# Refining an antibody against the FKBP-type domain of trigger factor

A loop tyrosine, flanked by glutamines and lying near a cluster of phenylalanines, marked the binding site on the FKBP-type PPIase domain of trigger factor from Helicobacter hepaticus. Every structure and binding outcome described here was computed by a prediction model, and none was measured in an experiment.

Target sequence: DDTAQIDFEGFVDGKAFEGGKGENFNLAIGSNQFIPGFEDALIGMKNGEKRTIKVTFPEQYQAKHLAGKEASFDVTLHKILQKELP

Starting antibody Fv: VH: EVQLVESGAEVKKPGASVKVSCKASGYTFTDHFIHWVRQAPGQRLEWMGWILPYSGDTKYSQKFQDRVTITRDTSASTAYMELSSLRSEDTAIYYCARPPDIDPSEILRIYEGILAYWGQGTLVTVSS VL: QSALTQPASVSGSPGQSITISCTGTSSDIGKYNQVSWFQQHPGKAPKLMLYDVSKRPSGVSSRFSGSKSGNTASLTISGLQAEDEADYYCSSPASITTLVFGGGTKLTVL

In silico complex, binder last:
């Protein structure tokens, strides 16, 4: 239920790809809005930590050029924002 | 203008098969999943499955997997749904539907579960 | 496999606000932030009104809003109008490759 504020930049076969970079992005943890494995690879990160993670795009994916490909992401975690109650 | 135009109404007898077509226009057919959803009279929507046109890969709901086959013809920009061993409870309107356009800034998100564009529906009536 | 639970009907008067609930499980609504809502008038195909819980497609009135808490999503329609009278369905992924719909709610505007 927490939100991670992150920077990320993704690479497939060593090349950055369109849409693979984000800055100050607020990712809702547990939402599963990003490709499988992305959120799980952030587990245990501390504020300010940088991590290179590897995730694989689904084999059946709308972006044909990414389908089934392993990507590496350079991620910086700025902070964890706890979801505010109404 | 994204359009999904389905084939005309059909009347079938129990035990037969029906094949409904969904012709796409206004976009590159191979770029988007095509989903099939049905609705029996006065009943809820039921998801049947999807096809990914560039590969031909499919996924079927557990309820229909033994009787449904979803295919496509990329040269005709058309998807097909075939339902076999028809029963009276298969009387329904059958819709095709497509996800929204891919936003490059959201390429990491999975888009396949959002049904933004719908065909007009095809009534299939199963009666003896 | 299992349907999402919606009330069978709700009603309201012109100008009022109403809320339609959609309750699932930790395996669908509770897991994914991709709840969609559809409006369906008699004899017409469904029309997408909200996606990703609360996002409106272009052309959908700001009177339609959405939220989610735990396993329950909600569609709120403010400033009810006669043309809002329709059936409303929610949907959610049931896995990364499958979908499930709610049973539908008939909205009557009195």
């Amino acid at each position: 239920d927490d939100t991670a504020q992150i920077d990320f930049e993704g690479f497939v076969d060593g090349k950055a790809f369109e849409g693979g970079k984000g800055e100050n992005f607020n990712l809702a943890i547990g939402s599963n809005q990003f490709i499988p494995g992305f959120e799980d690879a952030l587990i245990g990160m501390k504020n300010g930590e940088k991590r290179t993670i590897k995730v694989t795009f689904p084999e059946q994916y709308q972006a044909k050029h990414l389908a089934g490909k392993e990507a590496s992401f350079d991620v910086t975690l700025h902070k964890i924002l706890q979801k505010e109650l109404p | 203008e994204v359009q999904l135009v389905e084939s005309g109404a059909e009347v079938k007898k129990p035990g037969a098969s029906v094949k409904v077509s969904c012709k796409a226009s206004g976009y590159t057919f191979t770029d988007h999943f095509i989903h099939w959803v049905r609705q029996a009279p006065g009943q809820r929507l039921e998801w049947m499955g999807w096809i990914l046109p560039y590969s031909g890969d499919t996924k079927y709901s557990q309820k229909f997997q033994d009787r449904v086959t979803i295919t496509r013809d990329t040269s005709a920009s058309t998807a097909y749904m075939e339902l076999s061993s028809l029963r009276s409870e298969d009387t329904a309107i059958y819709y095709c539907a497509r996800p929204p356009d891919i936003d490059p800034s959201e390429i990491l998100r999975i888009y396949e579960g959002i049904l933004a564009y719908w065909g007009q529906g095809t009534l299939v009536t199963v009666s003896s | 496999q299992s349907a999402l639970t919606q009330p069978a009907s709700v009603s309201g008067s012109p100008g009022q606000s109403i809320t339609i609930s959609c309750t699932g499980t930790s395996s669908d609504i509770g897991k994914y932030n991709q709840v969609s809502w559809f409006q369906q008038h008699p004899g017409k195909a469904p029309k997408l009104m909200l996606y990703d819980v609360s996002k409106r497609p272009s052309g959908v009135s700001s009177r339609f809003s959405g939220s989610k808490s735990g396993n329950t999503a909600s569609l709120t329609i403010s400033g009810l109008q006669a043309e809002d009278e329709a059936d409303y369905y929610c949907s959610s992924p049931a896995s990364i490759t499958t979908l499930v719909f709610g049973g539908g709610t008939k909205l009557t505007v009195l």

Antibody residues carry the prefix H: (heavy chain) or L: (light chain), and target residues have none. Numbering runs sequentially along each chain and follows no antibody scheme. Each round applied replacements to the incumbent, the best design up to that point.

## Round 1: H:R109K, H:E112Q and H:G113I

Combining H:R109K, H:E112Q and H:G113I in CDR-H3 gave a predicted gain, and the variant became the incumbent. Like the arginine, H:K109 rested against F34 and hydrogen-bonded to Y61 through its backbone. H:Q112 brushed Q60, Y61 and Q62, where the glutamate had made no lasting contact, while H:I113 stayed off the target. Nearby, H:I110 settled against Y61. A closer fit around that tyrosine may have helped, but no replacement could be credited alone.

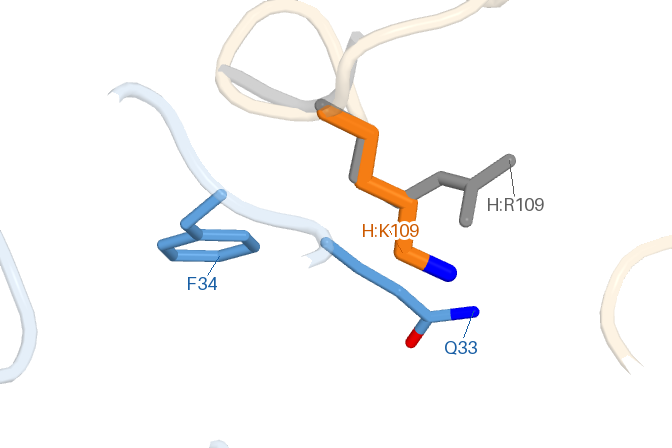
H:R109K beside Q33 and F34, with the old side chain in gray, the new one in orange and target residues in blue. These views use one predicted model apiece and draw its polar contacts as dashes; some don't hold up in repeat predictions, and the text doesn't count them.

## Round 2: H:F33L, H:Y111N and L:I96V

H:F33L, H:Y111N and L:I96V were predicted to weaken binding and were dropped. In CDR-H1, H:F33 had spanned Q60, Y61 and Q62, whereas leucine engaged only Q62. H:N111 in CDR-H3 let go of Q62, and L:V96 in CDR-L3 kept P36 but lost P58. All the new side chains were smaller, so reduced packing was a plausible cause.

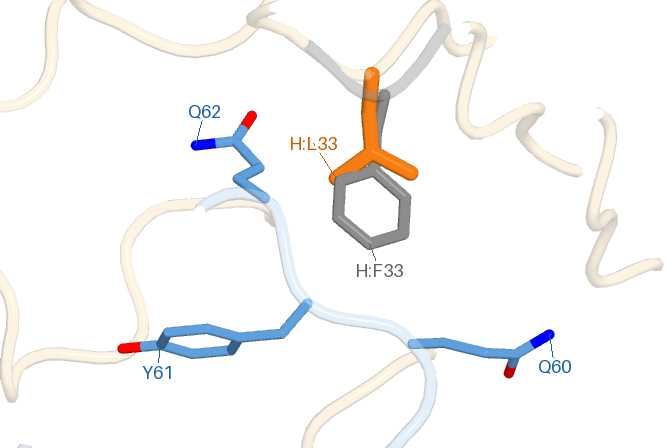
H:F33L with Q60, Y61 and Q62.

## Round 3: H:I110E

H:I110E in CDR-H3 brought a predicted loss, so the isoleucine stayed. Glutamate preserved the backbone hydrogen bond with Q33 but gave up the packing against I35 and Y61, and H:K109 lost its bond to Y61. This largely nonpolar patch probably offered a carboxylate little in return for shedding water.

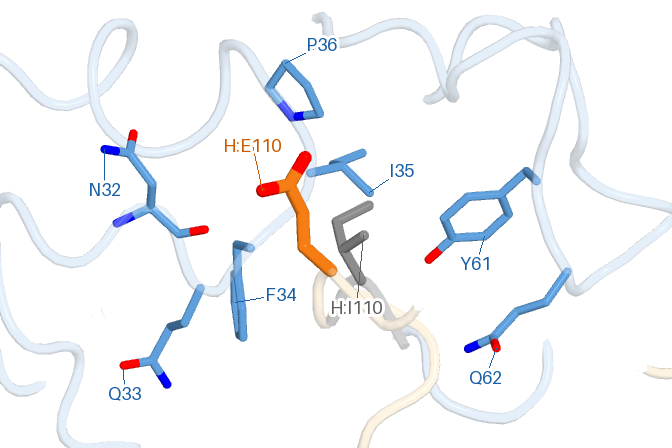
H:I110E among target residues including Q33, I35 and Y61.

## Round 4: H:L52F, H:S105T and L:I96V

With H:L52F, H:S105T and L:I96V came a large predicted loss, and the incumbent stood. In CDR-H2, H:F52 leaned on K64, whereas the leucine had met Q60, and both H:F33 and H:Y54 lost contacts with Y61. H:T105 in CDR-H3 grazed G19 as serine had, and L:V96 scarcely reached P36. The bulkier ring may have disturbed the fit around Y61, though its effect was not isolated.

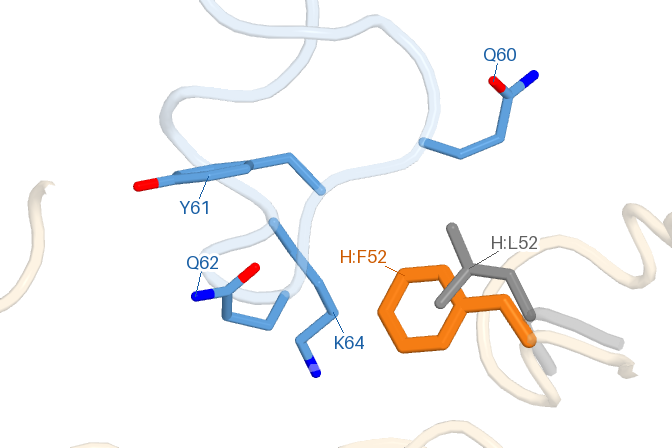
H:L52F near Q60, Y61, Q62 and K64.

## Round 5: H:W50I

H:W50I in CDR-H2 left predicted binding about the same and was not adopted. Isoleucine lost the tryptophan's contact with Q60, and the hydrogen bonds from H:D57 to Q60 and H:K109 to Y61 disappeared. New interactions may have compensated: K64 gained a hydrogen bond with H:T30 and a salt bridge with H:D31, while H:Q112 bonded to the Q62 backbone.

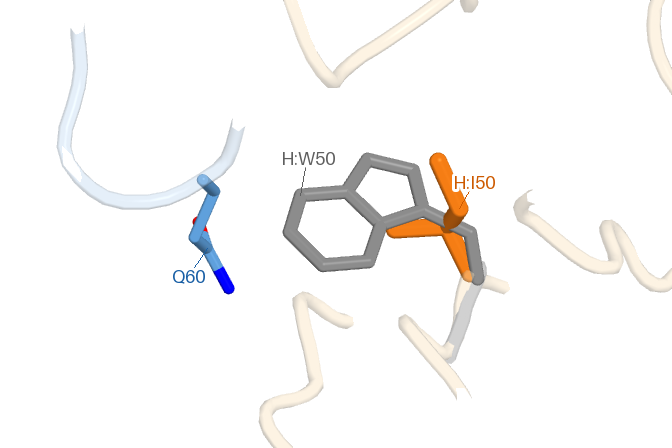
H:W50I next to Q60.

## Round 6: H:F33P, H:Y111F and L:Y32F

The set H:F33P, H:Y111F and L:Y32F produced a predicted loss and was discarded. Proline retained none of the phenylalanine's contacts along Q60 to Q62, and H:D57 also left Q60. H:F111 only skimmed Q62, while L:F32 in CDR-L1 still lay against N32. Removal of the H:F33 ring seemed the likeliest contributor.

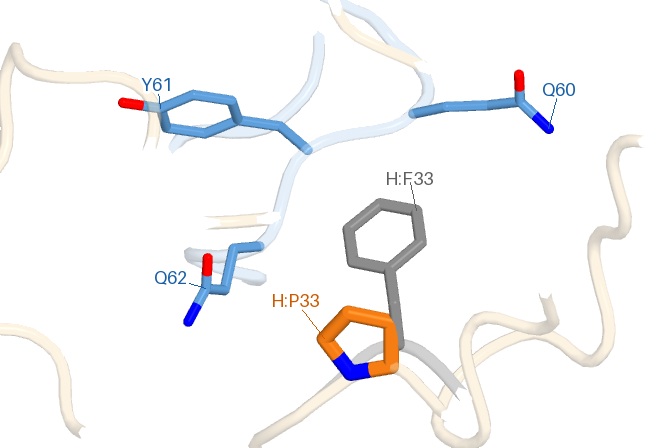
H:F33P with Q60, Y61 and Q62.

## Round 7: H:Y54V, H:L108F and L:K31F

H:Y54V, H:L108F and L:K31F were predicted to weaken binding greatly, and none was kept. In CDR-H3, H:L108 had nestled among F8, F17, F34, F57 and F73. Phenylalanine reached F25, I35 and F38 but left F17. In CDR-H2, valine lost the tyrosine's hydrogen bond to the Y61 backbone and most of its contact with K64. L:F31 kept its backbone bond to N32. Either the altered pocket fit or the missing tyrosine could have been costly.

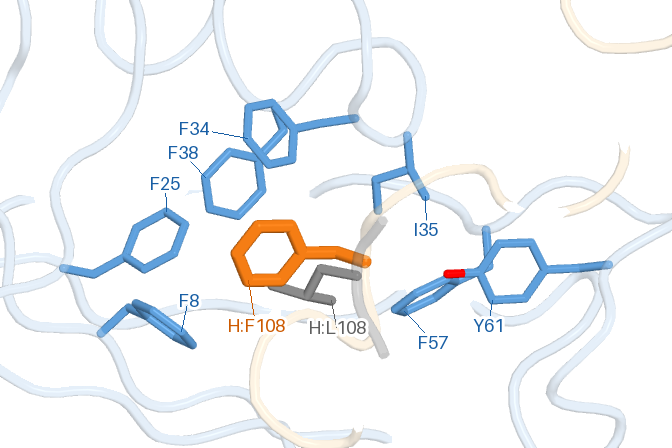
H:L108F surrounded by F8, F25, F34, I35, F38, F57 and Y61.

## Round 8: L:Y32R and L:N33M

L:Y32R and L:N33M in CDR-L1 were predicted to strengthen binding, and both were carried forward. Arginine touched S31 and N32 only lightly, where tyrosine had rested on N32. Methionine kept the asparagine's backbone pairing with S31 and its packing against S31 and Q33, but lost a bond to Q33. Neighboring L:Q34 gained a hydrogen bond to the N32 backbone, which may have helped, although the contacts did not clearly explain the result.

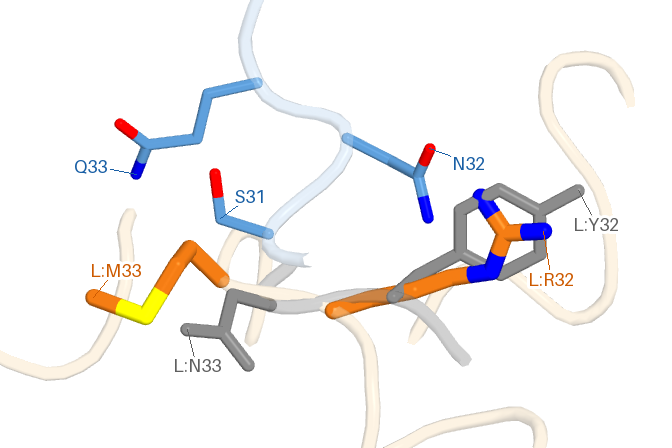
L:N33M and L:Y32R alongside S31, N32 and Q33.

## Round 9: H:L52E, H:I107A and L:Q34S

H:L52E, H:I107A and L:Q34S led to a predicted loss, leaving the incumbent in place. H:E52 traded contact with Q60 for a salt bridge to K64. In CDR-H3, alanine still met F17 and G19 but fell short of A63 and L66, and L:S34 lost the glutamine's bond to N32. The salt bridge and a new backbone bond with G19 apparently did not repay these losses.

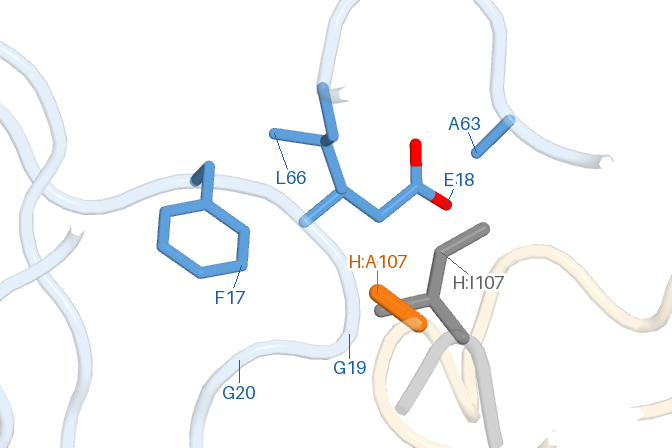
H:I107A among target residues including F17, G19, A63 and L66.

## Round 10: H:D31W, H:F33L and H:S105N

Introducing H:D31W, H:F33L and H:S105N caused a large predicted loss, and the variant was rejected. Beforehand, H:D31 in CDR-H1 had grazed Q62, H:S105 had grazed G19, and H:F33 had covered Q60 to Q62. The variant could not be placed reliably on the target, so no new contacts were available to explain the loss.

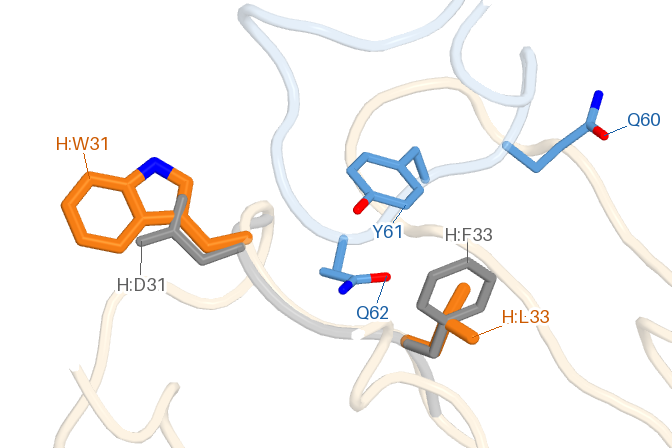
H:F33L and H:D31W near Q60, Y61 and Q62, with the variant overlaid on the earlier design's pose.

## Round 11: H:D57L

H:D57L in CDR-H2 was predicted to weaken binding and was set aside. Aspartate had rested against Q60 and hydrogen-bonded to it, whereas leucine, whose side chain cannot form such a bond, hardly touched it. Q60 seemed to prefer a polar neighbor here, although round 5 had lost the same bond without a net predicted cost.

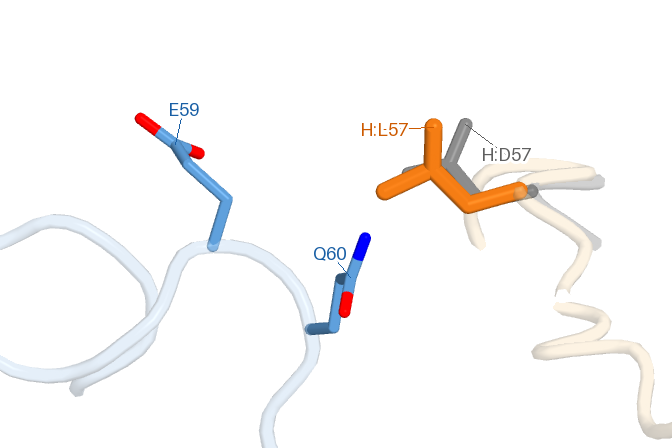
H:D57L beside E59 and Q60.

## Round 12: H:F33Y, H:D57A and H:I102Y

Together, H:F33Y, H:D57A and H:I102Y gave a steep predicted loss, and the incumbent remained. H:Y33 exchanged broad packing for a hydrogen bond to the Q60 backbone, and H:A57 touched Q60 without bonding to it. H:Y102 in CDR-H3 added A63 to the existing Q62 contact. Elsewhere, H:W50 left Q60, H:L108 left F17 and H:I110 left Y61, suggesting a disturbance that spread across the interface.

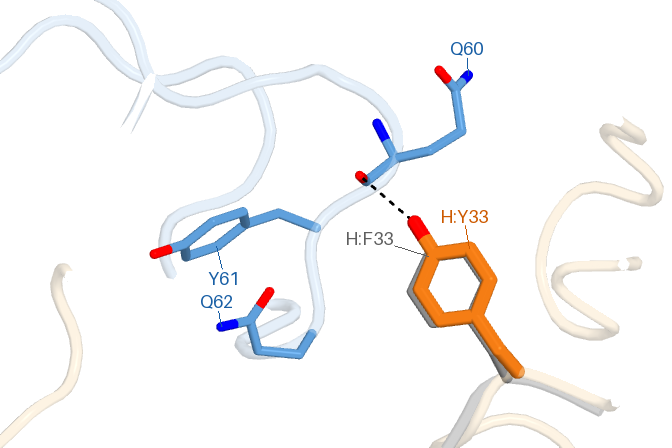
H:F33Y with Q60, Y61 and Q62.

## Round 13: H:Q112R

On its own, H:Q112R was predicted to weaken binding sharply, so glutamine was retained. In the incumbent, this CDR-H3 side chain hydrogen-bonded to the backbone of Q60 and Q62. Arginine merely brushed Q62, while H:F33 lost Y61 and the light chain lost bonds to S31 and N32. The longer, charged side chain probably could not fit where the neutral amide had.

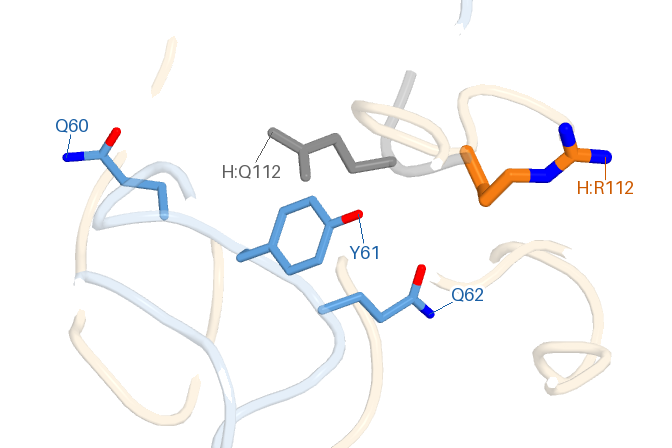
H:Q112R near Q60, Y61 and Q62.

## Round 14: H:I107R and L:I96V

Pairing H:I107R with L:I96V resulted in a predicted loss, and neither was carried forward. Arginine kept G19, L66 and the backbone bond to Y61 but lost F17 and A63, while valine loosened the contact with P36. Both isoleucines may have suited these nonpolar surfaces better, though their contributions could not be separated.

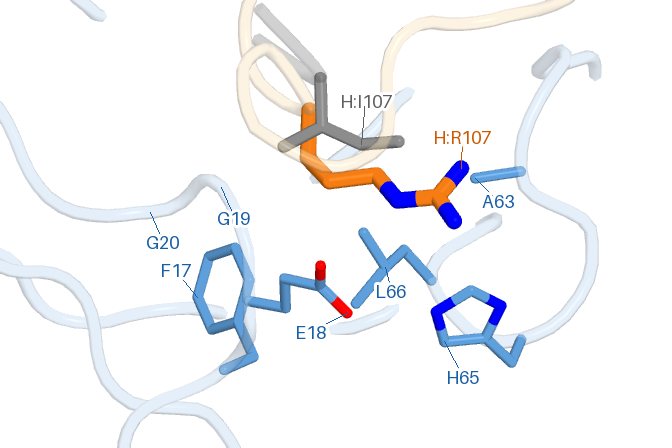
H:I107R among target residues including F17, G19, A63 and L66.

## Round 15: H:Y111R

H:Y111R in CDR-H3 yielded a predicted gain and joined the incumbent. Tyrosine had by then been making only glancing contact with Q62. Arginine lay against that residue, while H:F33 and H:I102 withdrew from it. A long, flexible side chain with a polar tip may have been a better partner for this glutamine.

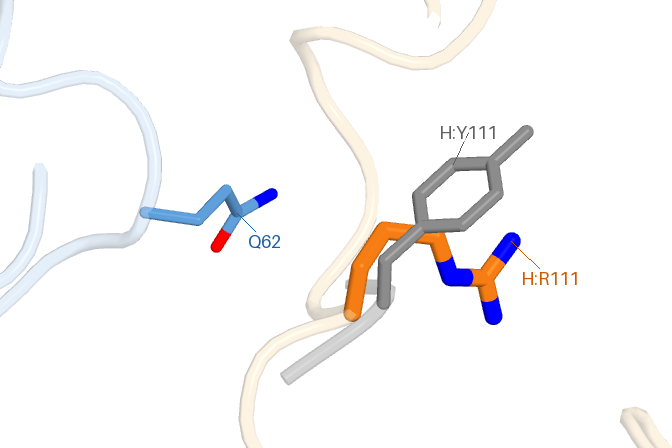
H:Y111R next to Q62.

## Round 16: H:F33M and H:Y54I

H:F33M and H:Y54I were predicted to weaken binding, so both rings stayed. Methionine only skimmed Q60, where phenylalanine had covered Q60 and Y61, and isoleucine kept little of the tyrosine's contact with K64. A new salt bridge from H:D31 to K64 apparently could not make up for the lost aromatic surfaces.

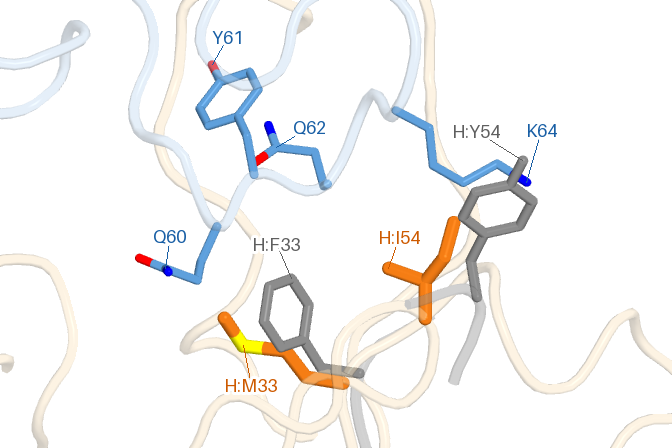
H:F33M and H:Y54I with Q60, Y61, Q62 and K64.

## Round 17: H:L108F and L:I96L

H:L108F with L:I96L produced a large predicted loss and was abandoned. L:L96 preserved the contact with P36. H:F108 kept its backbone bond with I35 but traded F17 and F34 for G20 and F38. Taken with round 7, this suggested that the aromatic pocket fitted leucine better than a larger, rigid ring, although H:L108F was never tested alone.

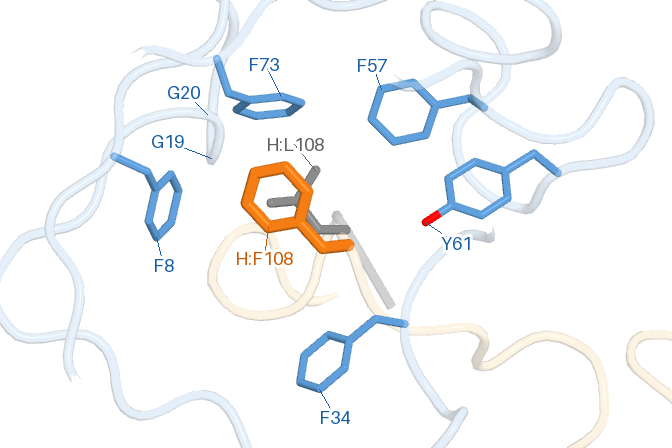
H:L108F among target residues including F8, G20, F34, F57 and F73.

## Round 18: L:M33Y

L:M33Y in CDR-L1 made little difference to predicted binding, and methionine stayed. Tyrosine leaned on Q33, giving up the packing and backbone bond with S31. The exchange appeared roughly even, suggesting some tolerance at this position.

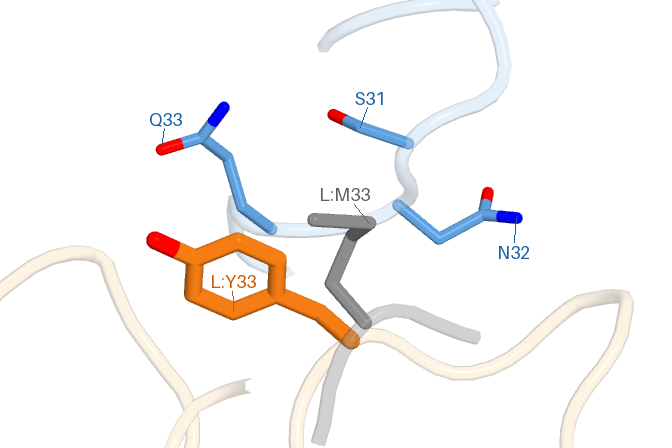
L:M33Y alongside S31, N32 and Q33.

## The resulting design

The best design was the incumbent from round 15, carrying H:R109K, H:Y111R, H:E112Q, H:G113I, L:Y32R and L:N33M. It showed a large predicted gain over the start, with a confidently modelled interface.

Final sequence: VH: EVQLVESGAEVKKPGASVKVSCKASGYTFTDHFIHWVRQAPGQRLEWMGWILPYSGDTKYSQKFQDRVTITRDTSASTAYMELSSLRSEDTAIYYCARPPDIDPSEILKIRQIILAYWGQGTLVTVSS VL: QSALTQPASVSGSPGQSITISCTGTSSDIGKRMQVSWFQQHPGKAPKLMLYDVSKRPSGVSSRFSGSKSGNTASLTISGLQAEDEADYYCSSPASITTLVFGGGTKLTVL

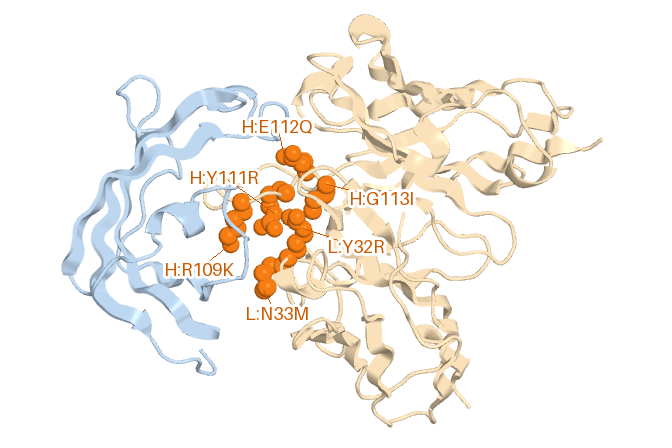
The whole final complex, with the target in pale blue, the antibody in pale orange and side chains that differ from the start as orange spheres.

## What this target wanted from a binder

The predictions favored a core of aliphatic CDR-H3 side chains: H:L108 in the phenylalanine pocket, H:I107 against F17, A63 and L66, and H:I110 against I35 and Y61. Along Q60 to K64, they favored aromatic rings at H:F33 and H:Y54 together with polar partners: H:D57 for Q60, H:Q112 for the loop's backbone and H:R111 for Q62. In the light chain, L:R32 and L:M33 were favored as a pair, though L:M33, like H:W50, tolerated a replacement.

The clearest changes to avoid, each tested alone, were glutamate at H:I110, arginine at H:Q112 and leucine at H:D57. Every variant that replaced H:F33, H:L52, H:Y54, H:I107, H:L108 or L:I96 also brought a predicted loss, though always alongside other replacements. A new salt bridge to K64 never accompanied a predicted gain. Overall, the predictions favored preserving the nonpolar core while refining the polar contacts around it.